The nanobody covered a patch of strands and loops on a lipocalin-like domain-containing protein from Chitinophagaceae, where phenylalanine, isoleucine and leucine side chains lay alongside polar ones. All structures and binding outcomes here were computed rather than measured.

Target: MKKLLMLGVFCSILSVGYTQCEKLSVSKTSSGRFIQNNVKQADIPFEATITISKEKITLSGNIAGQSINIDNEIKSVVLCEWKEYLKNGQSVYKVTTDKGNGVFENSIIKIIAKDGKTTISFAAEADEKNGLELDIFESWIEKQ

Starting nanobody: EVQLVESGGGLVQAGGSLRLSCVASGIISDNNLLAWYRQPPGNERDWVATIKNGKKDYADSVKGRFTVSRDNAKNTLYLQMNSLEPEDTATYYCWDLNNLIWGQGTLVTVSS

A model of the two together, with the target as the first chain:
């Protein structure tokens, strides 16, 4: 009986830690850049919508005349540390990315907000030195 | 891992034509967003042309002059550039959004 109380407290703490990063949110991006070998490349226009839910993170929009919709199914929330959600802190997700045509890839998504700037980055789990970083300029968090 | 290599840049007089190639080291899905973008000397990069599932789109500044295409048998993306203007002078890059890769670029210089 005493051991069950310790398990209950442990489970409650873990449950609380992931609730904020599972809230439905919609963010808008304005610009982005590739990262090559950990080096940020020049900025380009990248106007997209990032939708975060309990199950997935979706990158969608009309990018340079093309309709895109890239789904990332959340496997785990590795880090969820926010002083103010999407404005001060960070989160890290391990996801499965739908690359299209039945191809899936393990990826890492990071959201970092510091000094008034919020970015989201996407990289293959097997090659974290290379990826895409987008600047979030507006976010909406739905009330539950 | 797929890699992209651009070629076909060079010096051309205004009004001339040039075709750029971007060779992929492996097969790229037709559903991927493939793009050409350019960086003029001392300026920011911007989109030039995109292709996804056979649908092509262009920046206003190049519409009617540039044509993007691909040859899946050769794993190659092309940019046919006609009626070139000095303002088209830039380093041109190809990009695969879905694979998160780009090439090293090829320089196009358009002289008056």

Residues are numbered sequentially along each chain, not by an antibody scheme. At the start, the binder's CDR3 loop and framework covered target F34, I44, F46 and L132, while CDR2 met target A64, G65 and Q66. Each design made one or more swaps in the current lead, initially this nanobody.

## Design 1

Under K52R in CDR2, predicted binding was far worse. The lysine had rested against target Q66, whereas the variant could not be placed reliably. Arginine kept the positive charge, so its broader tip may have been the difficulty.

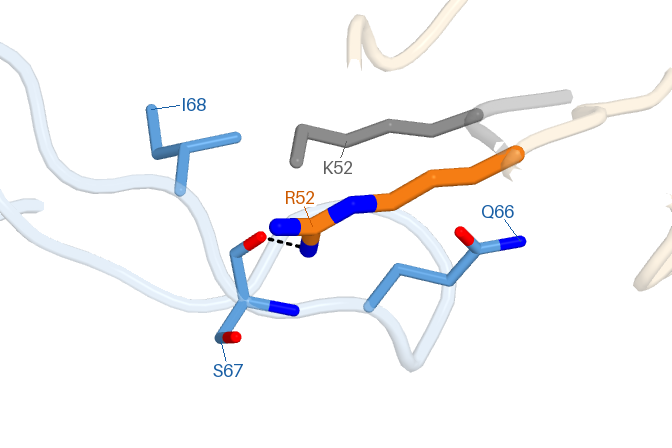
K52R near target Q66, S67 and I68, with the old side chain gray, the new one orange and target residues blue. Only one of the repeated predictions is pictured each time, with dashes for its possible hydrogen bonds; the text counts only contacts that most of the models share.

## Design 2

Against the current lead, S29D in CDR1, K52N in CDR2 and I101T in CDR3 lost heavily on predicted affinity. Binder S29 had hydrogen-bonded to target N101 and K52 had met target Q66, while I101 had no steady partner. No dependable complex emerged to show which swap mattered.

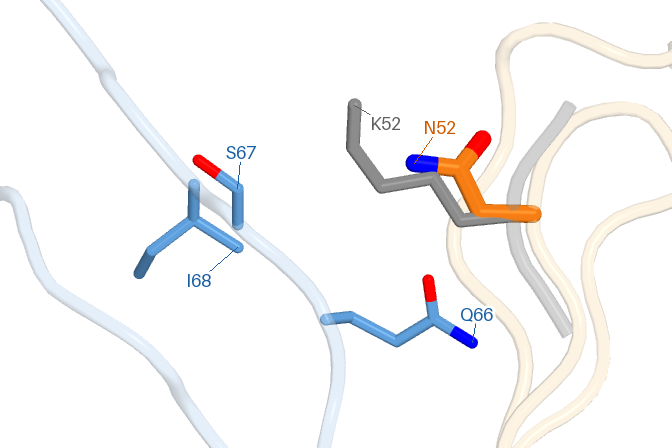
K52N, overlaid on the earlier pose, near target Q66, S67 and I68.

## Design 3

S29D in CDR1 with L97V and L100F in CDR3 was expected to lose affinity. Binder D29 still bonded to target N101, now through that residue's backbone. V97 kept target F46 and I68, and the larger F100 added target I70. Elsewhere, binder T50 lost its hydrogen bond to target A64, but the mixed changes offered no clear explanation.

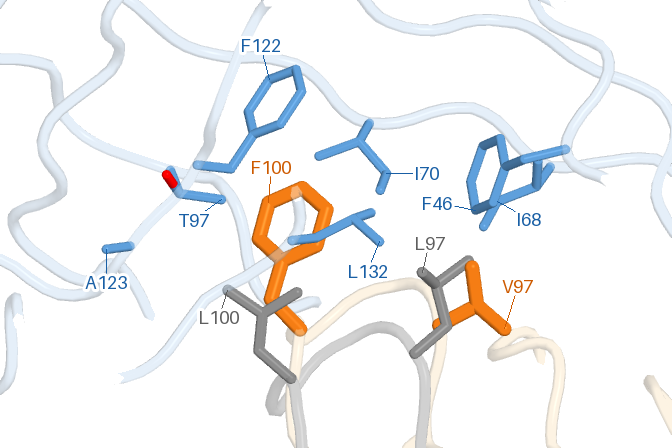
L100F and L97V among target F46, I68, I70, F122 and L132.

## Design 4

With K52Y, K56I and D57N in CDR2, the modelled grip was tighter than before. Binder Y52 still lay against target Q66, I56 had no steady contact, and N57 hydrogen-bonded to the backbone of target G65, which aspartate had only touched. The binder shifted, moving its W47 hydrogen bond from the backbone of target P45 to that of A64.

Shedding three charges may have suited this uncharged stretch of the target, although no single swap could be credited. All three were carried forward in the current lead.

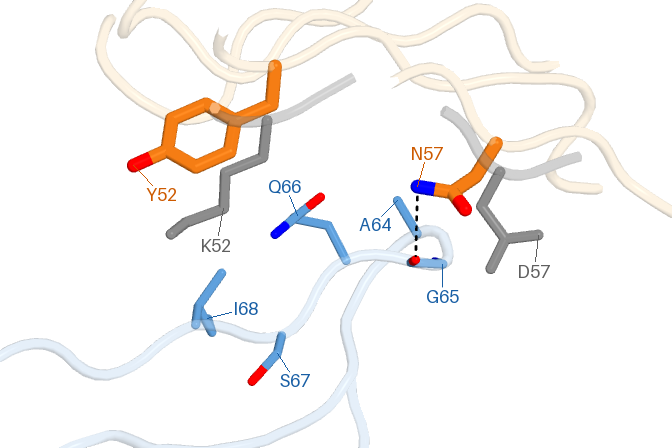
D57N and K52Y beside target A64, G65 and Q66.

## Design 5

The prediction for Y52K, N53G and I56P in CDR2 was much poorer binding. The restored lysine kept target Q66 and bonded to the S67 backbone, but the binder moved, and its W47 and N57 lost their respective bonds to target A64 and G65. Glycine loosens a backbone and proline restricts it, so the loop may have changed shape.

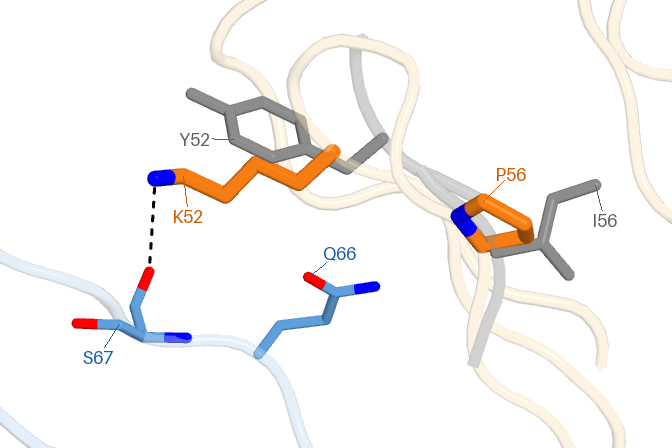
Y52K and I56P beside target Q66 and S67.

## Design 6

Under Y52T in CDR2 plus W95Y and I101M in CDR3, computed binding was far worse. Binder Y52 had met target Q66, I101 had met target Q36, and W95 had spanned target F34, I44 and A64. Smaller side chains at 52 and 95 may have covered too little, but the variant's placement was too uncertain to tell.

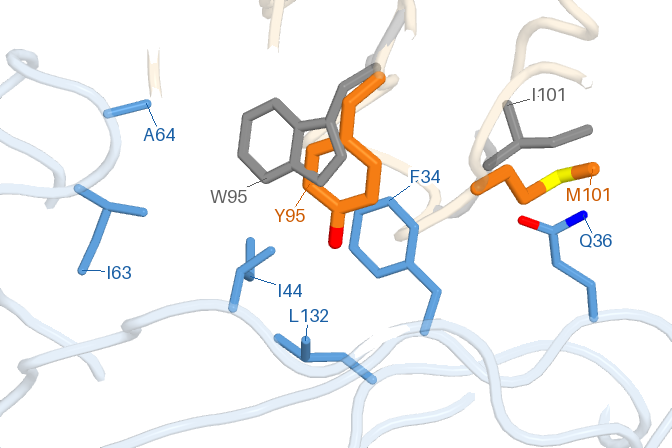
W95Y and I101M, overlaid on the earlier pose, near target F34, Q36, I44 and A64.

## Design 7

Y52L in CDR2 with L97I and N98D in CDR3 fell far behind the current lead on predicted affinity. Binder L97 had sat against target F34, F46 and I68, and N98 had grazed target K99. Aspartate might have paired with that lysine, yet the combination, which also removed the ring beside target Q66, yielded no trustworthy complex.

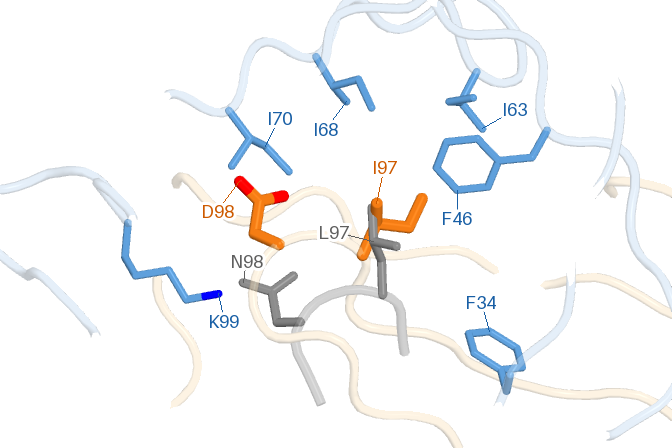
L97I and N98D near target F34, F46, I68 and K99.

## Design 8

N31W in CDR1 with D96I and L100I in CDR3 was expected to lose much affinity. Binder N31 and D96 had made only glancing contacts, while L100 had leaned on target F34 and G131. The variant was more hydrophobic but had no reliable placement, leaving the cause open.

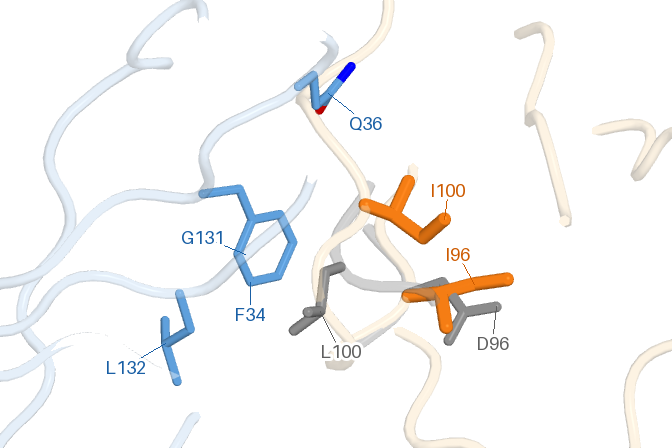
L100I and D96I, overlaid on the earlier pose, near target F34, G131 and L132.

## Design 9

With N31Y, T50I and N98W, one in each CDR, the modelled grip was far looser. Binder Y31 met target N101, and W98 reached target I70, T97 and K99. However, I50 lacked the hydroxyl of T50, which had bonded to the target A64 backbone, and binder W47 lost its bond there too as the nanobody shifted. Those losses may have outweighed the new aromatic contacts.

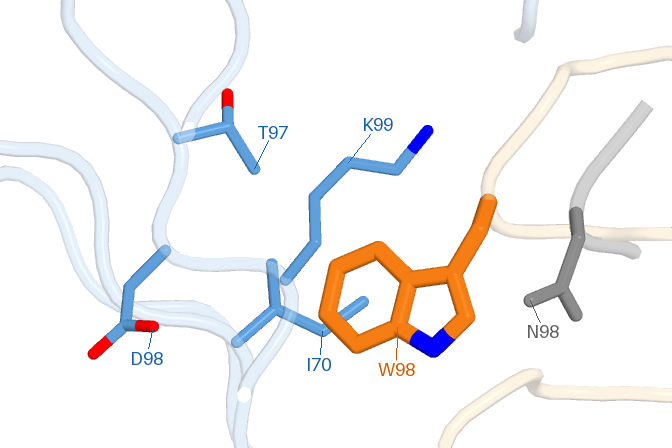
N98W beside target I70, T97 and K99.

## Design 10

For I101L in CDR3, the computed result was much poorer binding. Isoleucine had lain against target Q36, whereas leucine met target N130 instead. The two differ only in branching, which suggested that shape mattered here, though this small exchange hardly explained so large a loss.

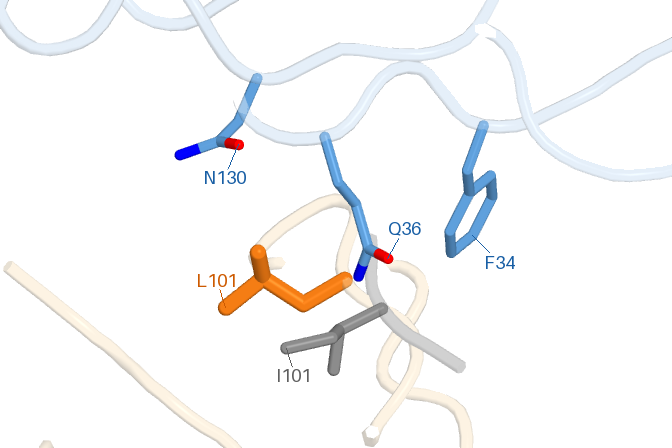
I101L near target F34, Q36 and N130.

## Design 11

Under L97F in CDR3, predicted binding was better. Phenylalanine kept leucine's contacts with target F34, F46 and I68 and extended to I70 and L132. The larger, flat ring probably filled this hydrophobic patch more completely. The swap joined the three CDR2 changes in the current lead.

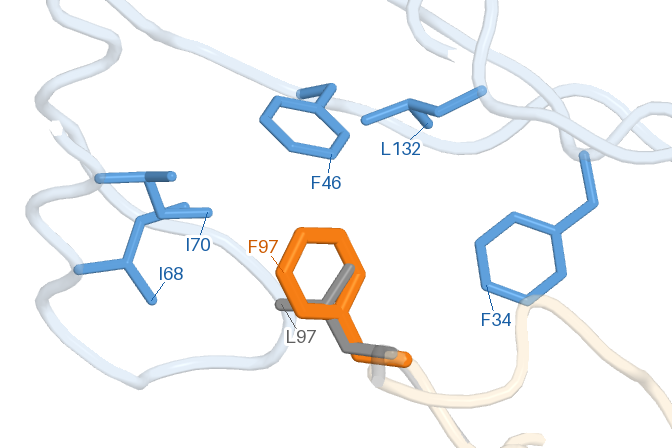
L97F among target F34, F46, I68, I70 and L132.

## Design 12

Against the current lead, F97Y in CDR3 lost heavily on predicted affinity. The variant could not be positioned with confidence. All the target partners of binder F97 had been nonpolar, so tyrosine's added hydroxyl may have been crowded or buried without a hydrogen-bond partner.

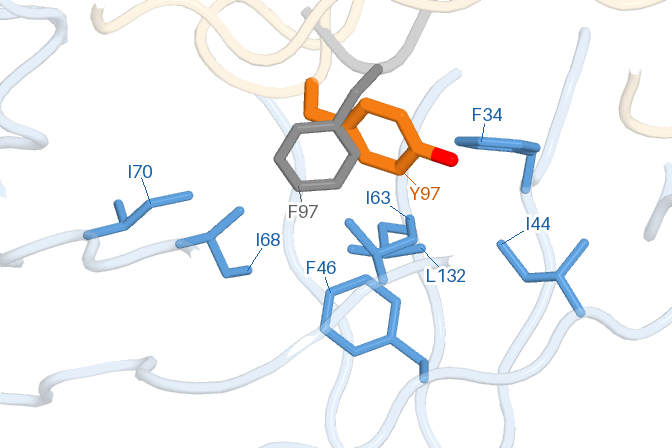
F97Y among target F34, F46, I68, I70 and L132.

## Design 13

W95I in CDR3 was expected to lose affinity. Tryptophan had covered target F34, I44, I63 and A64, but isoleucine reached only F34. Binder F97 took up the vacated contacts and gave up target I68, I70 and L132, suggesting that one ring could not cover both areas.

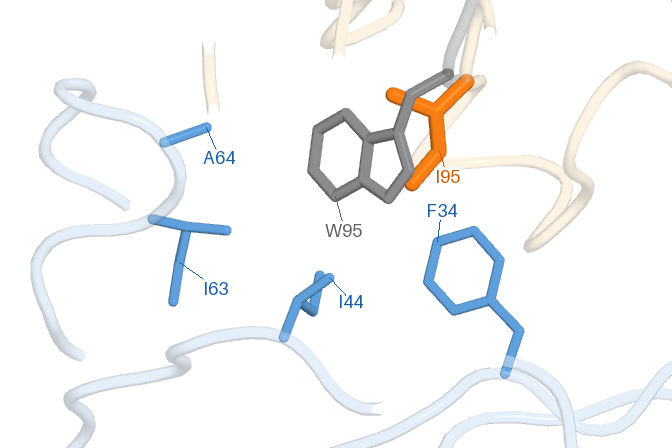
W95I near target F34, I44, I63 and A64.

## Design 14

With L33T, Y52H and L100K, one in each CDR, the modelled grip was much looser. Binder L33 and Y52 had touched target Q66, and L100 had met target F34 and G131. The binder shifted, and none of the replacements held a steady contact. A charged lysine was plausibly a poor substitute beside target F34.

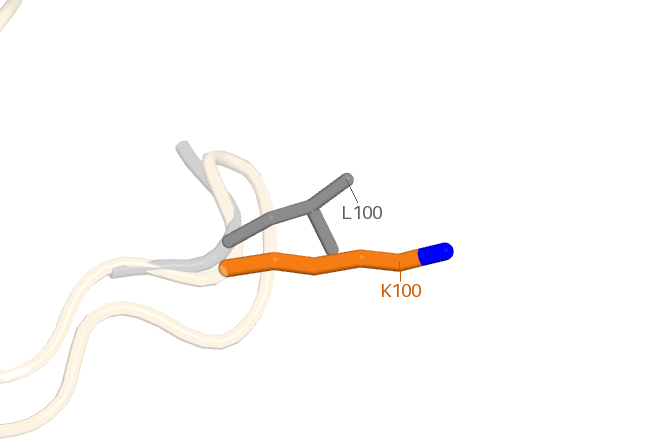
L100K, with the old binder overlaid on the new pose and no target residue near enough to draw.

## Design 15

The prediction for Y52K and N57S in CDR2 with F97L in CDR3 was far poorer binding. Binder K52 kept target Q66 and S57 bonded to the target A64 backbone, but W47 lost its own bond there as the binder moved. Leucine also missed target F34 and L132, consistent with a preference for phenylalanine at 97.

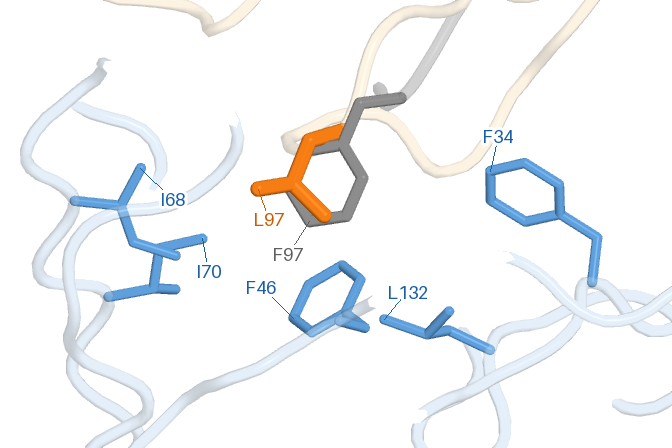
F97L among target F34, F46, I68, I70 and L132.

## Design 16

Under L33F and A35T in CDR1 with T50S in CDR2, computed binding was far worse. Binder L33 had contacted target Q66, while A35 had brushed target A64 and T50 had bonded to its backbone. Added bulk at 33 and 35 may have crowded this area, but there was no reliable complex to confirm it.

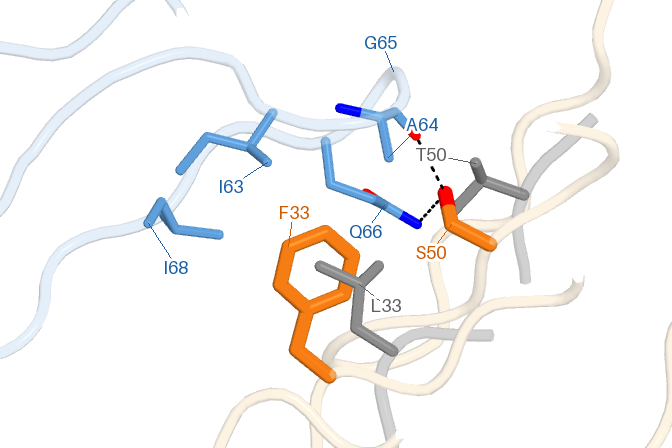
L33F and T50S near target I63, A64 and Q66.

## The final lead and what the target favored

Design 11 was the best overall. It carried K52Y, K56I, D57N and L97F, had a confidently modelled interface, and was predicted to bind far better than the starting nanobody.

Final nanobody: EVQLVESGGGLVQAGGSLRLSCVASGIISDNNLLAWYRQPPGNERDWVATIYNGKINYADSVKGRFTVSRDNAKNTLYLQMNSLEPEDTATYYCWDFNNLIWGQGTLVTVSS

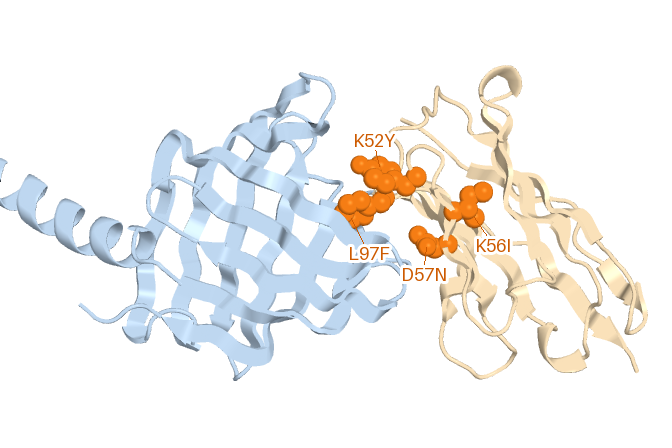
The final complex, with the target pale blue, the binder pale orange and the side chains that differ from the start as orange spheres.

The predictions favored two large aromatic side chains in CDR3: W95 over target F34, I44, I63 and A64, and F97 over target F34, F46, I68, I70 and L132. Binder L100, I101 and framework W102 extended that coverage around target F34 and Q36. Along target A64 to Q66, the predictions favored hydrogen bonds from binder W47 and T50 to the target backbone, L33 against Q66, and the uncharged Y52, I56 and N57 as a set.

The clearest things to avoid, each tested alone, were arginine at binder position 52, isoleucine at 95, tyrosine at 97 and leucine at 101. Even swaps that looked conservative could carry a large predicted cost on this surface.